# Designing a minibinder for an Avrilella dinanensis lipocalin-like protein

The target is the lipocalin-like domain-containing protein from Avrilella dinanensis.

Target sequence: MKKIFWLLMLTPLVWSCSSDDDNNSDKSELIDTKWSPEKVVPVLPFIGENEDYAQYYPHQSGCDKDYLFFLDQGEMKTYVHEPNCEVTEQVQSWEESGSTITVEYMGYNITGEVSSSTGNQMIIESDISEYAELINIYYPGIPIPEGSKMKLYLNKLNN

Starting binder sequence: NLSQKEIIQILAGSFLLIIFYGEKLQKALEKAKNPSLKDMHQFLKDIEKEGFKAALEKFEKRVQ

All structures and effects on binding described here are computed, not measured.

## Q9→E/F20→M

In the binder's first helix, Q9 rests on target Q55, and F20 sits among target P37, Y57, D66, Y67, L68, T78 and V80. What happens with glutamate and methionine in their places?

Predicted binding is about the same, so the starting binder remains the working design. E9 still touches Q55, and M20 keeps most of the ring's neighbours, suggesting that a flexible nonpolar chain can also fill this site.

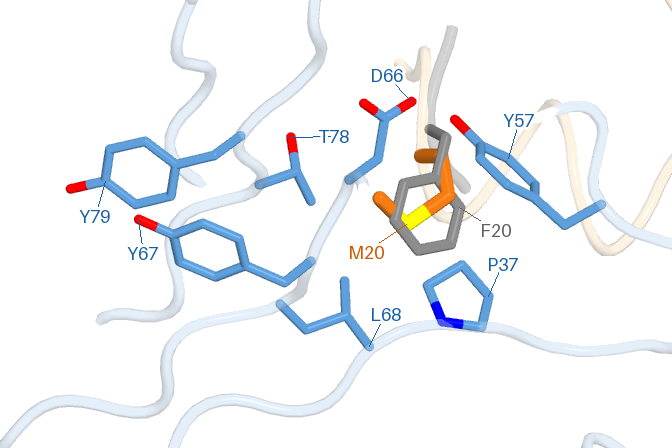
F20→M, with the old side chain gray, the new one orange and target residues, including Y57, Y67 and L68, blue. Throughout, dashed lines are the polar contacts of just the one model drawn; some don't hold up in repeat predictions, and the text doesn't count them.

## Q26→F

Q26, late in the first helix, touches target M106. Does an aromatic ring here make a difference?

By the model it hardly does, and glutamine stays. F26 adds target I137 and Y138, contacts that bring no evident benefit.

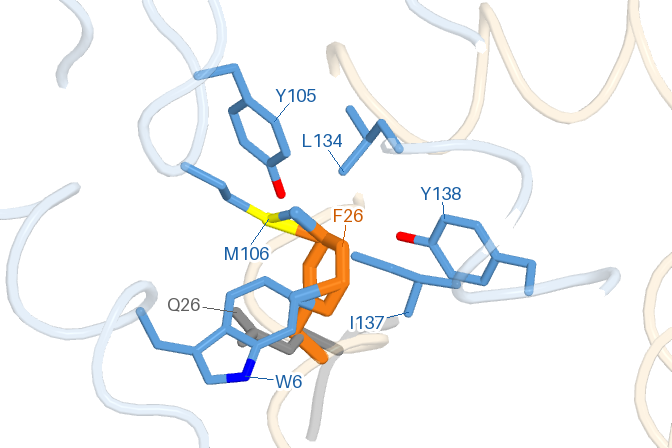
Q26→F with target M106, I137 and Y138.

## A12→I/K53→W

First-helix A12 faces target V40, Q55 and M150, while third-helix K53 touches target P83. What comes of making both bulkier and more hydrophobic?

The model finds this design far more likely to bind, and it becomes the working design. I12 additionally reaches target P42. W53 lies against target E82 and P83 and hydrogen-bonds to the backbone of H81. Either may bury more nonpolar surface, but this pair alone cannot divide the credit.

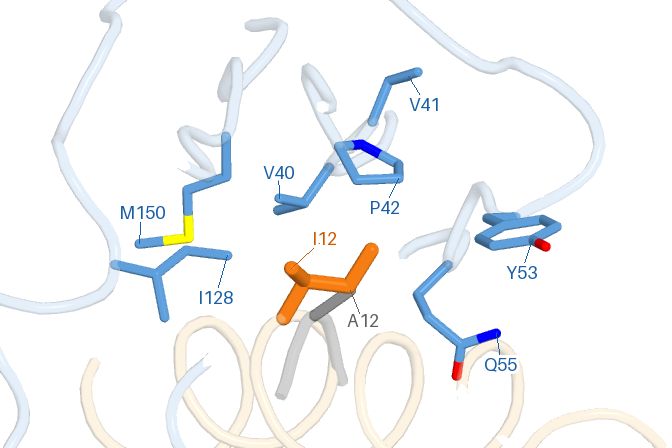
A12→I with target V40, P42, Q55 and M150.

## G22→A/L37→K

The backbone of first-helix G22 hydrogen-bonds to target Y105, and second-helix L37 touches target I142. How do an added methyl group and a positive charge fare?

Binding becomes less likely in the model, and both are dropped. A22 presses on Y105 while its backbone bonds to target Q90, and K37 trades I142 for target Y139 and G141. Crowding at 22 or poorer hydrophobic packing at 37 could be responsible.

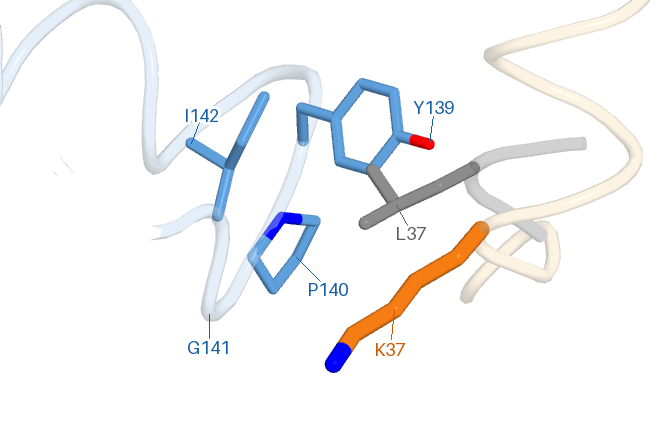
L37→K with target Y139, G141 and I142.

## I12→L/L16→V

Binder I12 meets target V40, P42, Q55 and M150, and L16, one turn along, meets V40 and Y57. Does it matter which branched side chains sit here?

This design is less likely to bind, by the model, and is set aside. Both positions keep their partners, and L12 even adds target V41, so the contacts do not explain the decline. Side-chain shape may matter.

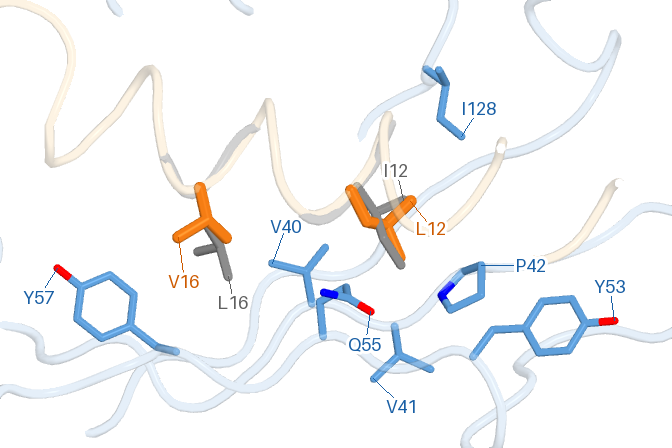
I12→L/L16→V with target V40, P42, Q55 and Y57.

## E48→Q

E48, in the second helix, has no consistent contact with the target. What does removing its charge do?

The predicted chance of binding holds steady, and glutamate is retained. Q48 hydrogen-bonds to the backbone of target Y56, perhaps gaining little over a bond to water.

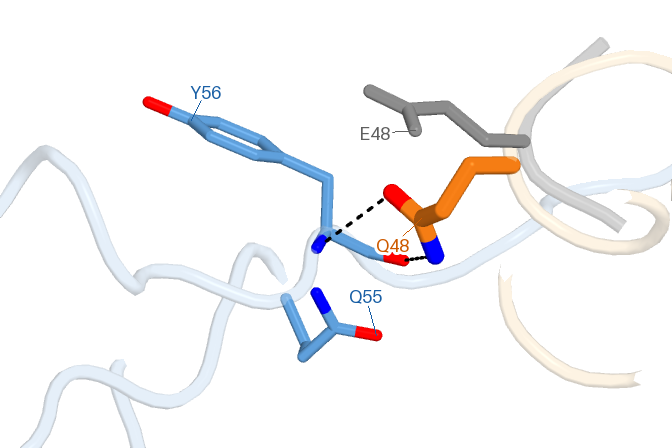
E48→Q with target Q55 and Y56.

## I8→L/I47→V

First-helix I8 lies against target P42, L44 and Y53, and second-helix I47 against target P58. What follows from reshaping one and shortening the other?

The model sees little difference, so neither is kept. L8 exchanges P42 for target P145, and V47 still reaches P58. Both sites seem to accept modest hydrophobic variation.

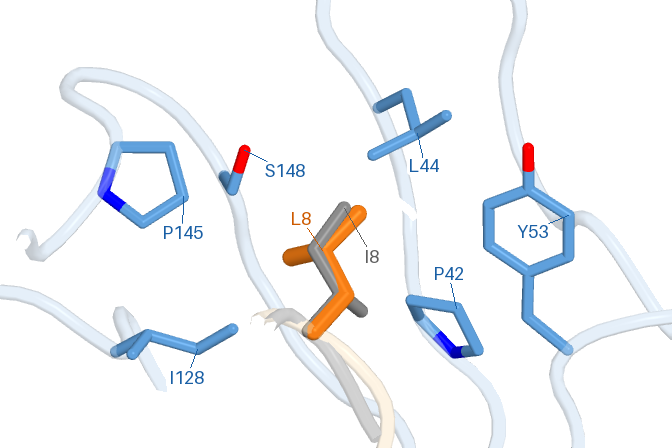
I8→L with target P42, L44, Y53 and P145.

## I10→A/L16→Y

On the first helix, I10 touches target Y139 and I142, and L16 touches target V40 and Y57. What if one shrinks while the other grows?

The result is far less likely to bind, by the model, and is discarded. A10 loses steady contact, while Y16 hydrogen-bonds to the backbones of target K39, V40 and Q55. Lost packing at 10 or the ring's bulk at 16 may outweigh those bonds.

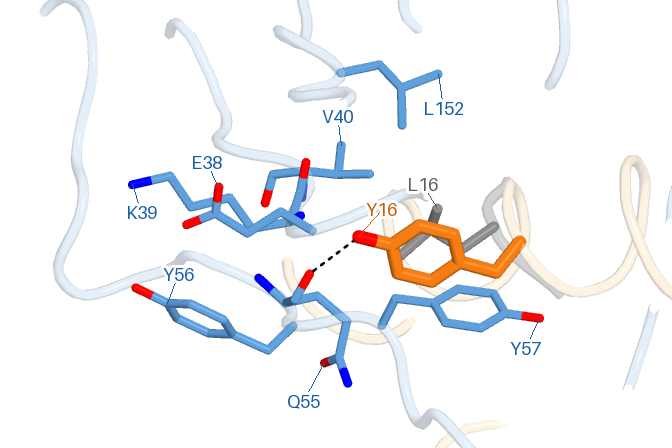
L16→Y with target K39, V40, Q55 and Y57.

## I7→K

Early in the first helix, I7 leans on target P143. How does lysine compare?

It lowers the modelled likelihood of binding, so isoleucine stays. K7 leaves P143 and only grazes target I142. A flexible, charged chain probably covers this nonpolar loop poorly.

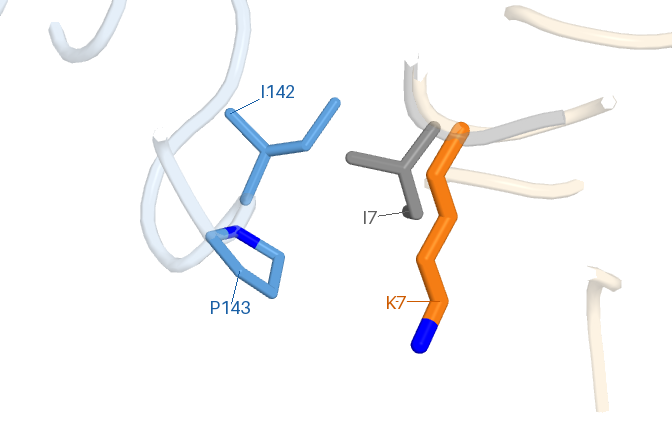
I7→K with target I142 and P143.

## K5→R/L16→I

In the first helix, K5 rests on target Y53, and L16 on target V40 and Y57. Do two chemically similar replacements shift anything?

Binding is predicted to be about as likely as before, and neither is adopted. R5 adds a hydrogen bond to the backbone of target D52, and I16 adds target P37 and L152. Preserving charge and approximate size may explain the tolerance.

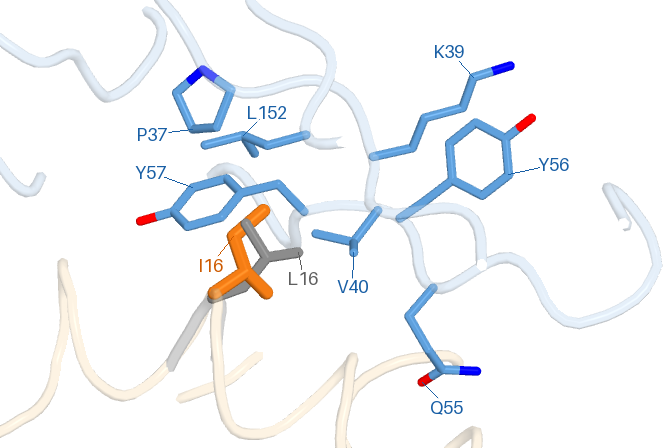
L16→I with target P37, V40, Y57 and L152.

## L11→D

First-helix L11 sits among target I128, I135, I142, I144 and P145. What does a short, acidic side chain do here?

Surprisingly, the prediction scarcely moves; leucine is retained. D11 only brushes these residues, while binder F15 gains I128 and I135. That ring may compensate for the lost packing.

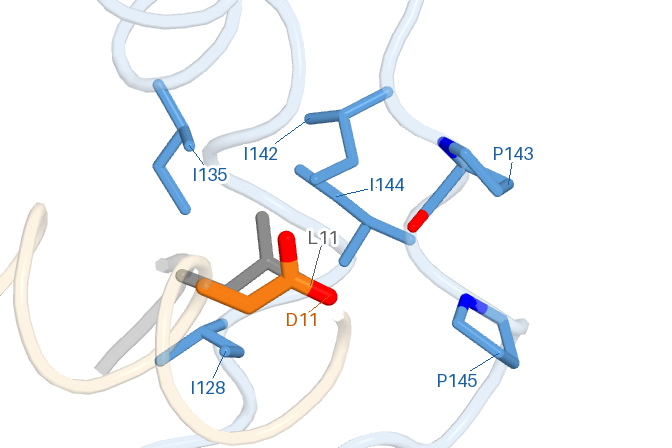
L11→D with target I128, I135, I142 and P145.

## S14→I

Midway along the first helix, S14 touches and hydrogen-bonds to target Y139. What is the effect of exchanging its hydroxyl for a larger hydrocarbon group?

By the model, binding becomes far more likely, and this is the new working design. I14 gives up Y139 and settles against target Y138, while binder L16 gains target Q55 and Y56. Covering an aromatic ring, perhaps with some resettling of the helix, appears to be worth more than the hydrogen bond.

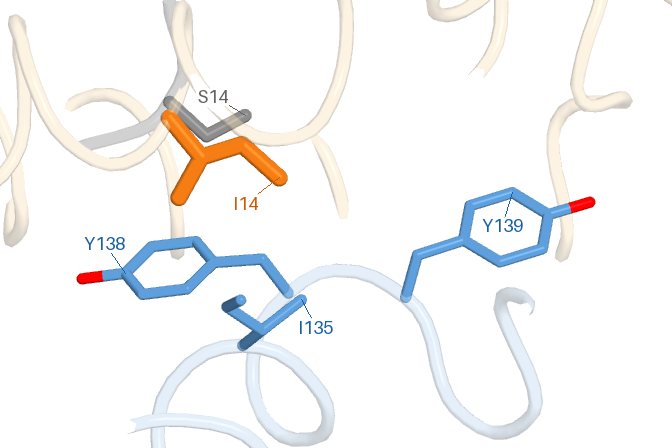
S14→I with target I135, Y138 and Y139.

## I12→A

Binder I12 now contacts target V40, P42, A54, Q55 and M150. What happens if it returns to alanine while binder I14 and W53 remain?

The model rates the design less likely to bind, so I12 stays. A12 retains only Q55 and M150. This single replacement shows that isoleucine contributes in its own right, probably by filling space beside V40 and P42.

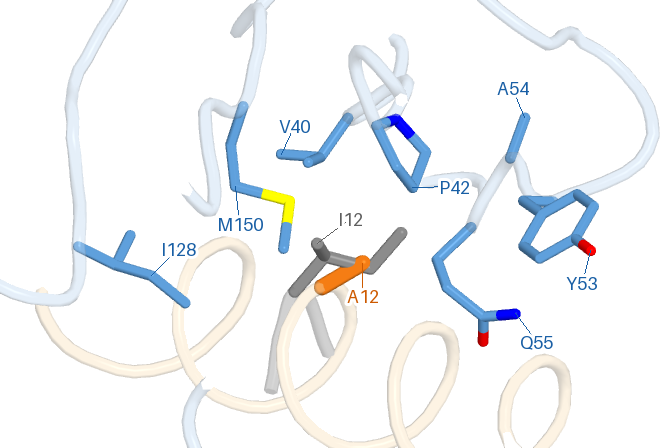
I12→A with target V40, P42, A54, Q55 and M150.

## Q26→R

In the working design, Q26 lies against target I137 and Y138. Does a positive charge change the picture?

The computed outcome is much the same, and glutamine remains. R26 keeps both partners. Together with the phenylalanine result, this suggests an undemanding position.

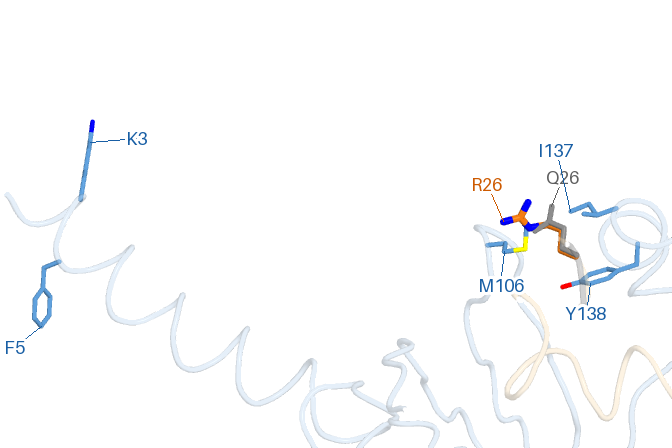
Q26→R with target M106, I137 and Y138.

## I12→L

Binder I12 still sits among target V40, P42, A54, Q55 and M150. How does its isomer leucine do without an accompanying replacement?

It makes the design far less likely to bind, by the model, and is rejected. L12 exchanges target A54 for V41. Nearby, binder L11 loses target I128, and binder L16 loses target Q55 and Y56. With size unchanged, the likely cause is branching farther from the backbone, which may unsettle neighbouring residues.

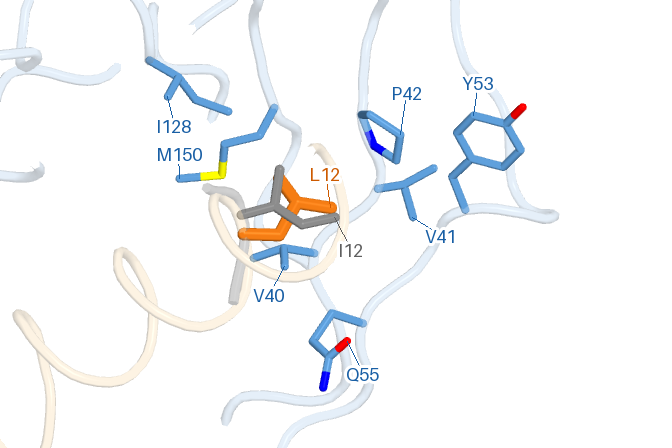
I12→L with target V40, V41, P42 and M150.

## P35→A/E48→G

The backbone of binder loop residue P35 hydrogen-bonds to target Y139. Binder E48 now touches target Q55 and Y56, bonding to the latter's backbone. What do smaller residues at both positions bring?

The predicted likelihood of binding falls sharply, and neither is carried forward. A35 only skims Y139, G48 has no lasting contact, and binder K24 loses its salt bridge to target E82. Both replacements may also loosen the binder's backbone, though their effects cannot be separated.

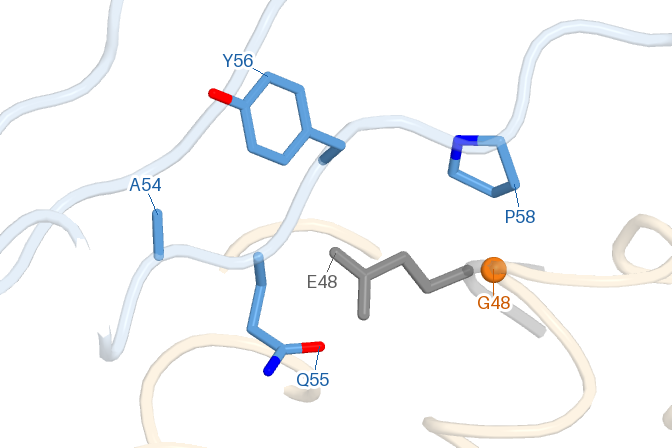
E48→G with target Q55, Y56 and P58.

## L17→D/E23→R

In the first helix, L17 touches target P58, and the backbone of E23 hydrogen-bonds to target Y105. What results from introducing one charge and reversing another?

The model judges binding far less likely, leaving the working design in place. D17 loses P58, and the backbone of R23 bonds to target Q90 instead. Lost hydrophobic contact is a plausible cause, but the charge reversal could also contribute.

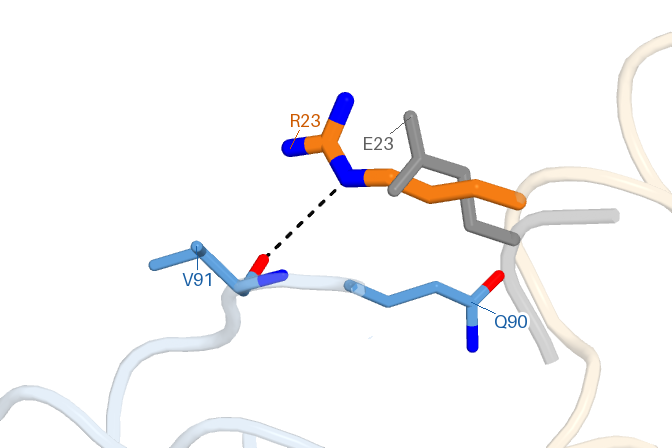
E23→R with target Q90 and V91, the old binder laid onto the new pose.

## The design with A12→I/S14→I/K53→W

The best design overall carries these three replacements. By the model it is far more likely to bind than the starting binder, and its interface is predicted with confidence.

Final sequence: NLSQKEIIQILIGIFLLIIFYGEKLQKALEKAKNPSLKDMHQFLKDIEKEGFWAALEKFEKRVQ

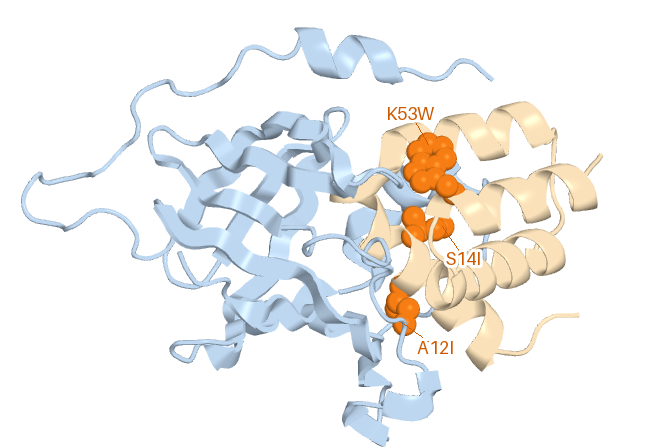
The final complex, with the target pale blue, the binder pale orange and side chains that differ from the start as orange spheres.

## What this target wants from a binder

The predictions favor a largely hydrophobic first helix. The clearest preferences are isoleucine at binder position 12, against target V40, P42 and M150; isoleucine over serine at 14, against target Y138; and isoleucine over lysine at 7, against target P143. Binder F15, I18 and F20 extend this nonpolar surface, although F15 and I18 are never varied. Binder W53 meets target E82 and P83, but its separate contribution is unknown.

The model leaves room for glutamine, phenylalanine or arginine at binder position 26, glutamine at 48 and even aspartate at 11. Paired replacements suggest similar tolerance for methionine at 20 and closely related aliphatic residues at 8, 16 and 47.

The predictions argue against alanine or leucine at 12 and lysine at 7. Less certainly, because the evidence comes from pairs, they favor keeping binder I10, L17 and L37 hydrophobic, preserving G22 and P35, and avoiding tyrosine at 16, arginine at 23 and glycine at 48. Overall, they reward well-shaped nonpolar packing more than added hydrogen bonds.